Designing a minibinder for L-dopachrome isomerase

The target is L-dopachrome isomerase from Clostridia.

Target sequence: MPFINVKISENLSDTQVDNIKSRLGKAISLIPGKSEAWLMVNIQDNCKLYFKGTNDKPTAFTDVSIFGSAAKSDCENLTAAVCDILSEEASVPSDRSYVKFKFSDKWGYDGYMF

Starting binder sequence: DNLSDLKGFSGAEKKQIKRMIRPFYAIADDFEERVAGEQGEPEIRRSFETIRYIKKLLKENLNSLTRSDVSFIASFLNYLMQNYA

Modelled complex:
Amino acid sequence: MPFINVKISENLSDTQVDNIKSRLGKAISLIPGKSEAWLMVNIQDNCKLYFKGTNDKPTAFTDVSIFGSAAKSDCENLTAAVCDILSEEASVPSDRSYVKFKFSDKWGYDGYMF
Amino acid sequence: DNLSDLKGFSGAEKKQIKRMIRPFYAIADDFEERVAGEQGEPEIRRSFETIRYIKKLLKENLNSLTRSDVSFIASFLNYLMQNYA
């Protein structure tokens, strides 16, 4: 049960959105036990993102929410993959990309709390 | 859709048990589909056997589920969630 929420400053075409979603779907498996089968992705483009006081370069903030836990090394691998995906698909420099992880033991689906 | 009245549980408890059934099938069926070729692994094979046991319990013994049965199903569903979902 993972959720990846991407906020990007750039305007994205439908093709760019689809490519980012598809590559994130493959990348989530870098977290053991996770797969695209239970992944939710949000991609929000045209965000007013300021980093170091400026908005003159492509910028992104990615939230990764995961039911359970993960080793720091697996989070490092996914961070690198997210940065590569956004750099290649949306021209976001990796030094203007944040990736933040949140782990929860309270996750609901279909009206049931796990 | 083989929902039944559960004896020995409150109305609120019955509602939560009924809500668990559809997510259980969704997660268990996805597990079986994605890891079918890995039953050589003992833990994977045991999980297939456990799913079969729980599916049989839900189909044949709905009116006789105990608190221990419900706790076991919920714990196993949580295990599948953590490791395969």

All structures and outcomes here are computed predictions, plausible but not verified by measurement.

1. Binder R34, in helix 1, only grazes target S35 and A37. Would R34K be a step backward for this binder? Prediction: No, more like standing still. The lysine brushes target G33 and S35, so one long, positive side chain probably serves as well as another at this loose edge. The starting design remains the running best.

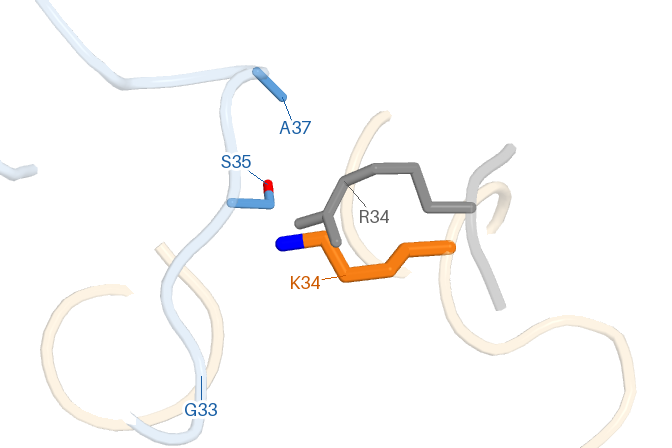
R34K is shown with the old side chain in gray, the new one in orange, and target G33, S35 and A37 in blue. Throughout, dashed lines are the polar contacts of just the one model drawn; some don't hold up in repeat predictions, and the text doesn't count them.

2. Binder R19, A26 and Q82 rest against target Y112, W38 and F67 respectively, while binder R22 forms a salt bridge with target D110. How does R19Q/R22K/A26V/Q82Y look for binding? Prediction: Poor; modelled binding deteriorates. K22 keeps the salt bridge, V26 still meets W38, and Y82 covers target F67 and G68. However, Q19 hardly reaches Y112, and binder I27 loses target M1. Those losses may matter, but no single edit can be blamed.

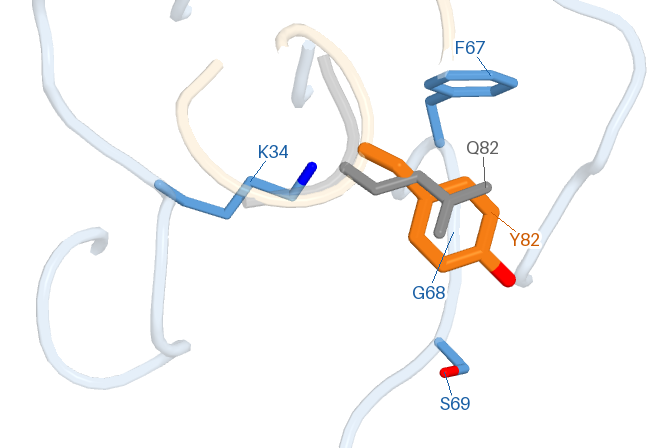
Q82Y is shown with target K34, F67, G68 and S69.

3. Binder Y84, in helix 3, makes only glancing contact with target G33. What happens to binding if we go with Y84K? Prediction: Computed binding gets weaker. The lysine is just as marginal, while binder Q82 gains target G68 and binder I27 loses target M1. The contacts do not clearly explain the decline; perhaps the aromatic ring supports the binder's own fold.

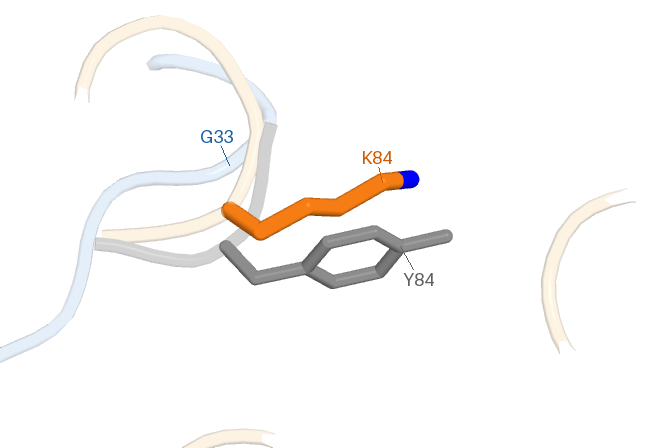
Y84K is shown beside target G33.

4. Binder P23, in helix 1, nestles against the rings of target Y109 and F114. What does P23D do to complex formation? Prediction: Complex formation is expected to be disfavoured. The aspartate trades those rings for contact and a hydrogen bond with target Y112, and it lies close to target D110. Repulsion between the carboxylates and the loss of proline's compact fit probably outweigh the contacts gained.

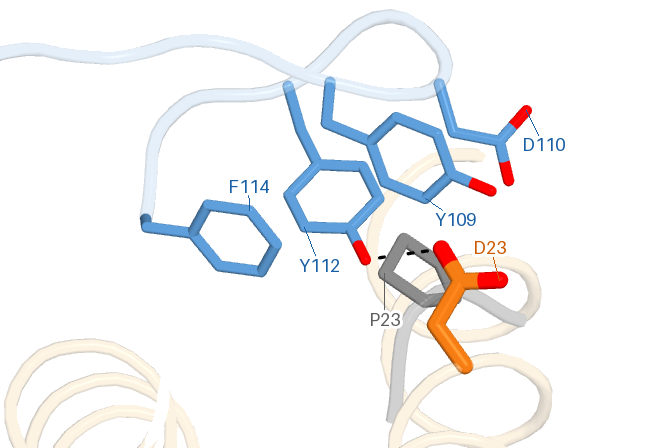
P23D is shown with target Y109, D110, Y112 and F114.

5. P23F puts an aromatic ring where the binder's proline meets target Y109 and F114. Does this variant lose predicted affinity for the target? Prediction: Yes, affinity is lost in the model. The phenylalanine keeps both partners and also reaches target M1 and W38, but binder I27 comes away from F114. The ring may compete with its neighbour for space, or proline may give helix 1 a shape that other residues cannot.

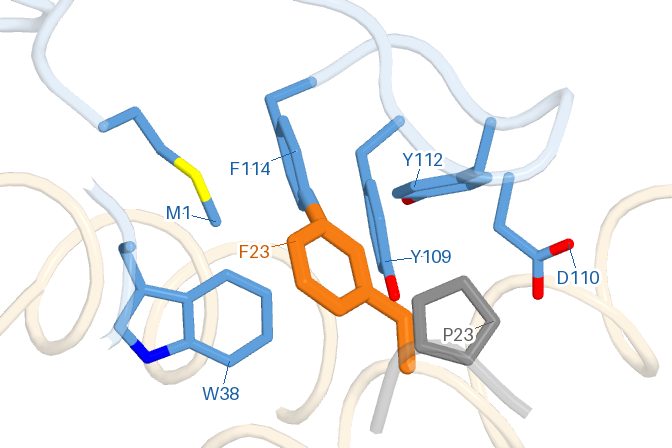
P23F is shown among target M1, W38, Y109 and F114.

6. Binder Q16 skims target Y112, and binder P23 meets target Y109 and F114. Binder D30 hydrogen-bonds to target W38, while the terminal A85 touches that ring and bonds to the backbone of target M1 and G33. Would Q16M/P23L/D30M/A85V be a step backward? Prediction: Yes, modelled binding worsens. M16 and L23 settle against Y112 and V85 keeps the backbone bonds, but M30 loses the hydrogen bond to W38, and binder I27 leaves M1 and F114. Added hydrophobic bulk apparently fails to compensate, though the edits cannot be judged separately.

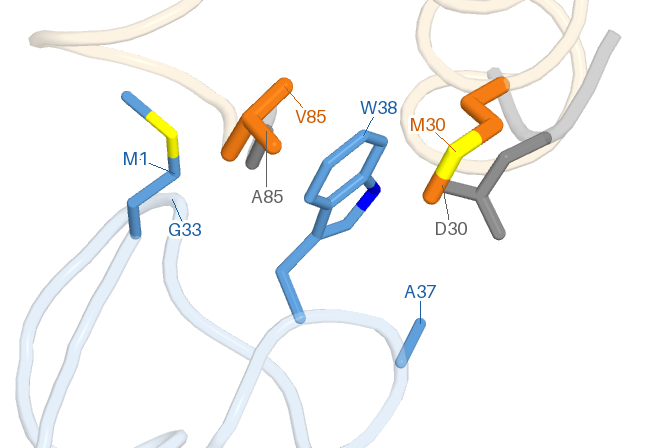
A85V and D30M are shown with target M1, G33, A37 and W38.

7. Binder M20 and L77 both lie against target Y112, with L77 also meeting target F114. Binder R34 grazes target S35 and A37, and binder A85 engages target M1, G33 and W38. How does M20K/R34H/L77M/A85E look for binding? Prediction: Very poor; computed binding deteriorates sharply. The binder cannot be placed reliably, so its new contacts are unknown. Putting charges at two nonpolar contact positions is a plausible cause, but it is not isolated here.

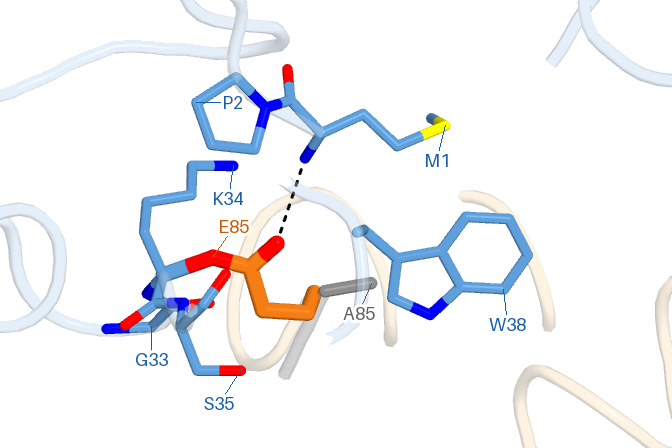
A85E is shown with target M1, P2, G33, K34, S35 and W38.

8. Binder M20 extends from helix 1 to the ring of target Y112. What happens to binding if we go with M20V alone? Prediction: Binding is expected to weaken. Again the binder's placement is too uncertain to read contacts from. Valine is short and branched, whereas the lysine of variant 7 is charged, so both results fit a preference for a long, nonpolar side chain.

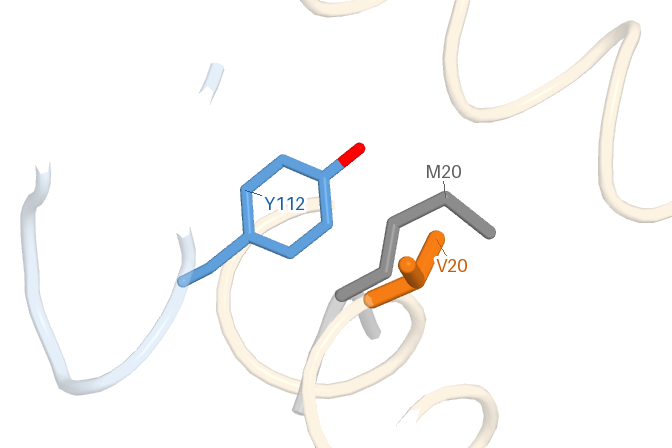
M20V is shown beside target Y112.

9. Binder D30, in helix 1, leans on target W38 and hydrogen-bonds to it. What does D30N do to complex formation? Prediction: Complex formation is expected to be essentially unaffected. Asparagine keeps both interactions, and binder R34 adds a hydrogen bond to the backbone of target G33. The tryptophan seems to need a hydrogen-bond partner here more than a negative charge.

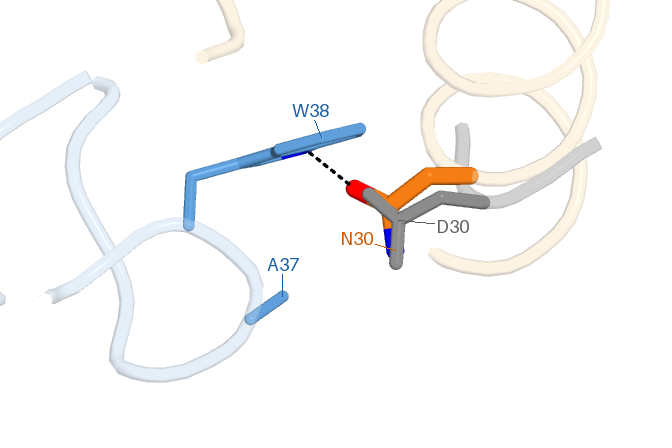
D30N is shown with target A37 and W38.

10. Binder N83, late in helix 3, scarcely reaches target G33. Does the N83Q variant lose predicted affinity? Prediction: No, computed affinity is preserved. The longer amide merely brushes target P32 and G33, which suggests that this position contributes little to the interface.

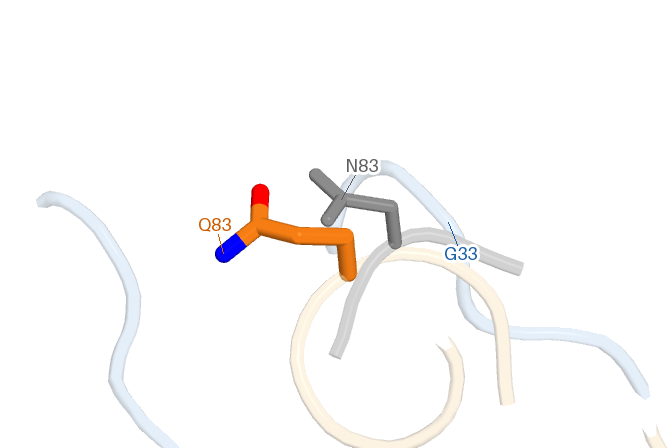
N83Q is shown beside target G33.

11. Binder R19, in helix 1, lies against target Y112. Would R19K be a step backward? Prediction: No, modelled binding holds about level. Lysine keeps the contact, probably because both residues offer the ring a long hydrocarbon stem. No edit has yet been carried forward, so the starting design is still the running best.

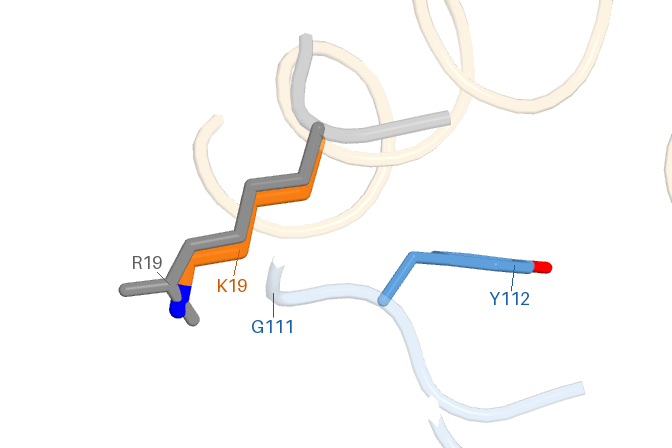
R19K is shown with target G111 and Y112.

12. Binder N78, in helix 3, sits at the fringe of target F67 and F114. How does N78T look for binding? Prediction: Promising; modelled binding improves. Threonine settles against F67, where its methyl group likely suits the ring better than a polar amide does. Binder R34, M81 and Q82 gain contact with target S35, W38 and G68 respectively, although binder I27 and D30 lose some packing. N78T is carried into the running best.

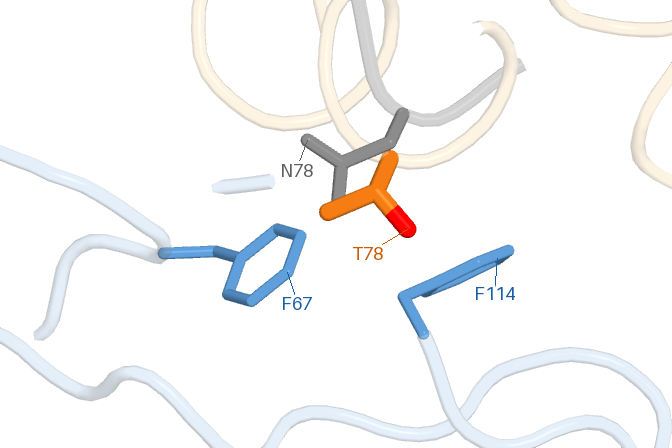
N78T is shown with target F67 and F114.

13. In the running best, binder M81 reaches from helix 3 to target M1, W38, F67 and F114. What happens to binding if we go with M81A? Prediction: It improves in the model. Alanine keeps only F67 and F114, but binder I27 regains M1 and F114, and binder D30 again leans on W38. Binder R19 and P23 each shed a contact, and T78 loses its hold on F67. A smaller side chain may let the two helices seat more comfortably overall. M81A joins N78T in the running best.

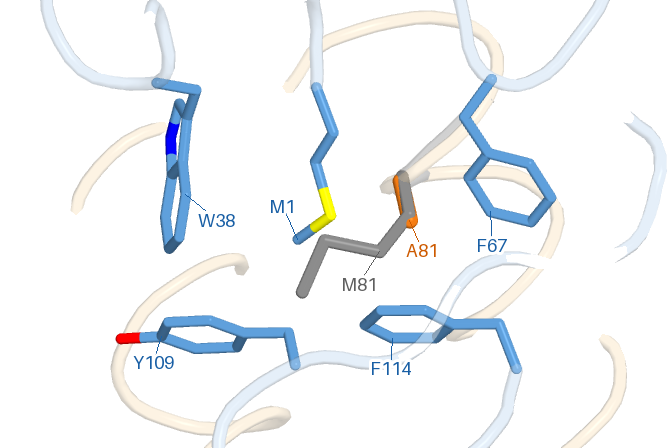
M81A is shown among target M1, W38, F67, Y109 and F114.

14. Binder Y25 has no lasting target contact, binder A74 skims target Y112, and binder N83 skims target P32, G33 and K34. Binder A85 touches target M1 and W38, and its backbone bonds to M1 and K34. What does Y25L/A74P/N83R/A85G do to complex formation? Prediction: Complex formation is expected to be disfavoured. The first three positions stay peripheral, while G85 keeps the hydrogen bonds but loses the packing, and binder R19 leaves Y112. The missing methyl group or a proline straining helix 3 could each be responsible.

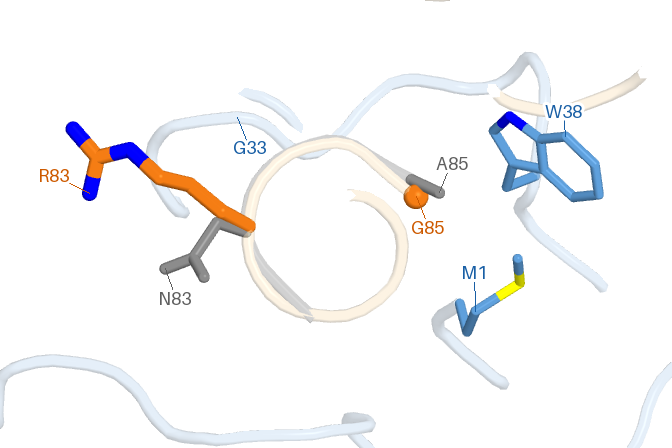
A85G and N83R are shown with target M1, G33 and W38.

15. Binder Q16, in helix 1, only just reaches target Y112. Does the Q16R variant lose predicted affinity? Prediction: No, modelled affinity stays about the same. Arginine lies against Y112 and hydrogen-bonds both to it and to the backbone of target M113. The cost of ordering and desolvating a flexible, charged side chain may cancel these gains. The running best is unchanged.

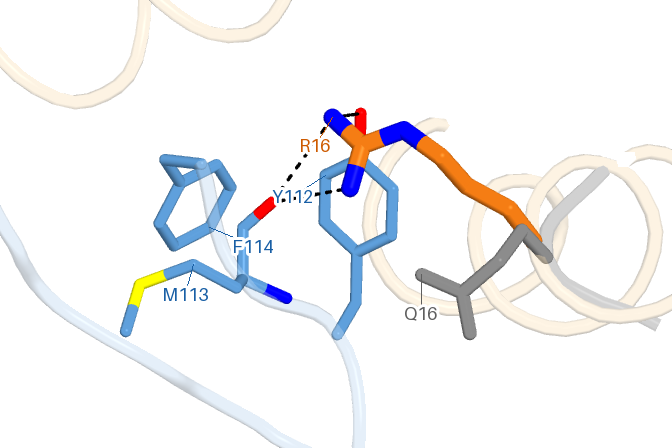
Q16R is shown with target Y112, M113 and F114.

16. In the running best, binder P23 rests against target Y109. Would P23R be a step backward? Prediction: Yes, computed binding worsens greatly. Arginine contacts target Y109, Y112 and F114 and forms a salt bridge with target D110, but binder A85 loses its packing against target M1 and its bond to target K34. The contacts alone hardly explain so large a drop. With acidic, aromatic and basic replacements all faring worse, proline's small size or backbone shape is the likely requirement.

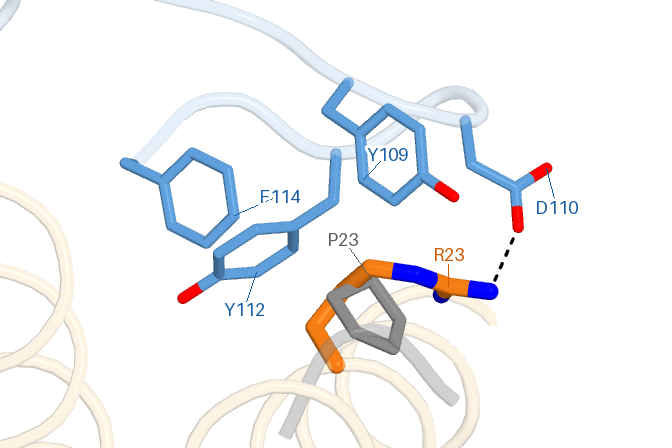
P23R is shown with target Y109, D110, Y112 and F114.

17. Binder Q16 and Y84 graze target Y112 and G33 respectively, while binder V35 in helix 1 and E38 in the following loop make no steady contact. How does Q16R/V35Y/E38N/Y84F look for binding? Prediction: Promising; computed binding improves. R16 repeats its interactions with target Y112 and M113, Y35 and F84 only brush G33, and N38 stays clear. Binder A85 loses some contact with target M1 and K34. Since Q16R alone is neutral, the gain appears to need at least one of the other edits, perhaps acting through the binder's fold. All four enter the running best.

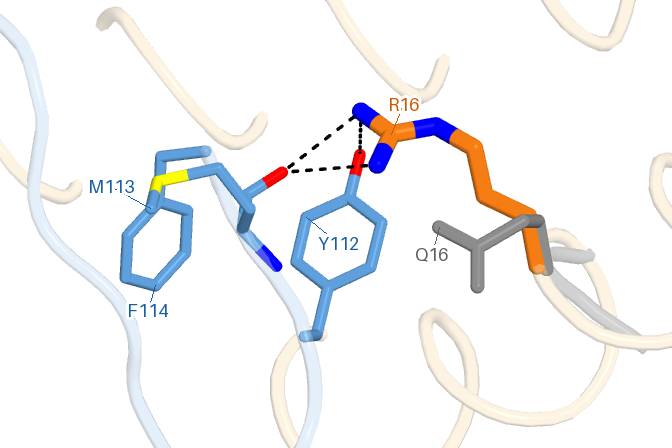
Q16R, one edit of this variant, is shown with target Y112, M113 and F114.

18. Binder A81 sits against target F67 and F114. What happens to binding if we go with A81L? Prediction: Modelled binding gets much weaker. Leucine adds contact with target M1 and a backbone hydrogen bond to target K34, but binder R34 and Q82 lose their hydrogen bonds to target S35 and K34 respectively. Alanine outperforms both methionine and leucine, which suggests that space is tight and a branched side chain is especially awkward. The edit is not kept.

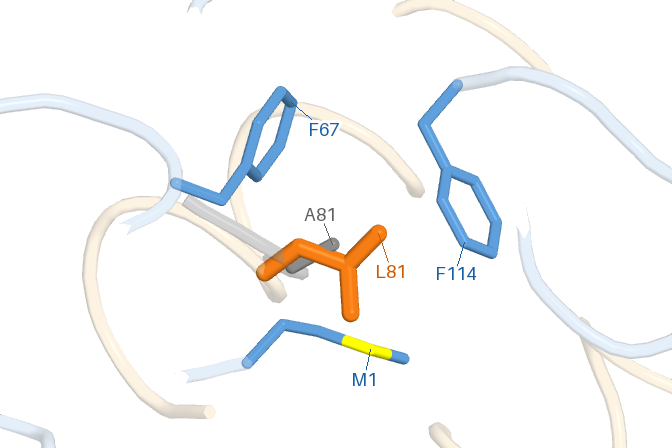
A81L is shown with target M1, F67 and F114.

The best design overall is variant 17, which carries Q16R/V35Y/E38N/N78T/M81A/Y84F and is predicted to bind far better than the starting design.

Final binder sequence: DNLSDLKGFSGAEKKRIKRMIRPFYAIADDFEERYAGNQGEPEIRRSFETIRYIKKLLKENLNSLTRSDVSFIASFLTYLAQNFA

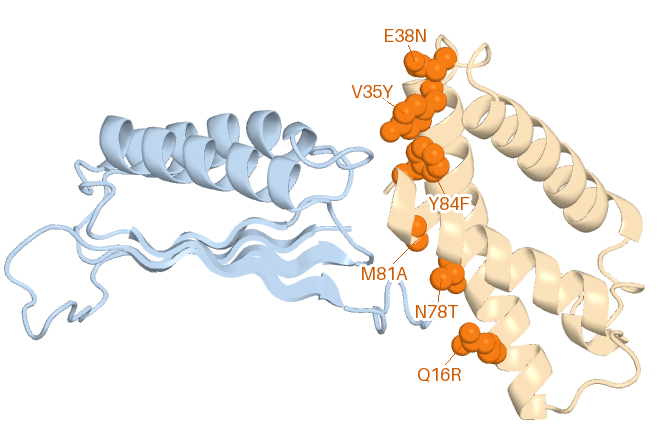
The whole final complex is shown with the target in pale blue, the binder in pale orange, and the side chains that differ from the start as orange spheres.

The predictions favour a binder that fits two helices closely against the target's aromatic residues. In helix 1, they favour a long, nonpolar M20 and an arginine or lysine at 19 against target Y112, proline at 23 against target Y109, and a hydrogen-bonding aspartate or asparagine at 30 beside target W38. The best design also keeps nonpolar A26 and I27 against W38 and a positive residue at 22 opposite target D110, though none of these is tested alone. Binder R16 adds hydrogen bonds without a clear benefit of its own.

In helix 3, the predictions favour small side chains near target F67 and F114, namely threonine at 78 and alanine at 81, along with an aromatic residue at 84. The best design retains hydrophobic L77 against target Y112 and F114, and a terminal A85 that touches target W38 and bonds to the backbone of target M1. The changes to avoid in the binder are replacing P23, shortening M20, adding bulk at 81 and putting lysine at 84. On this surface, a side chain that fits is often predicted to do better than one that simply touches more of the target.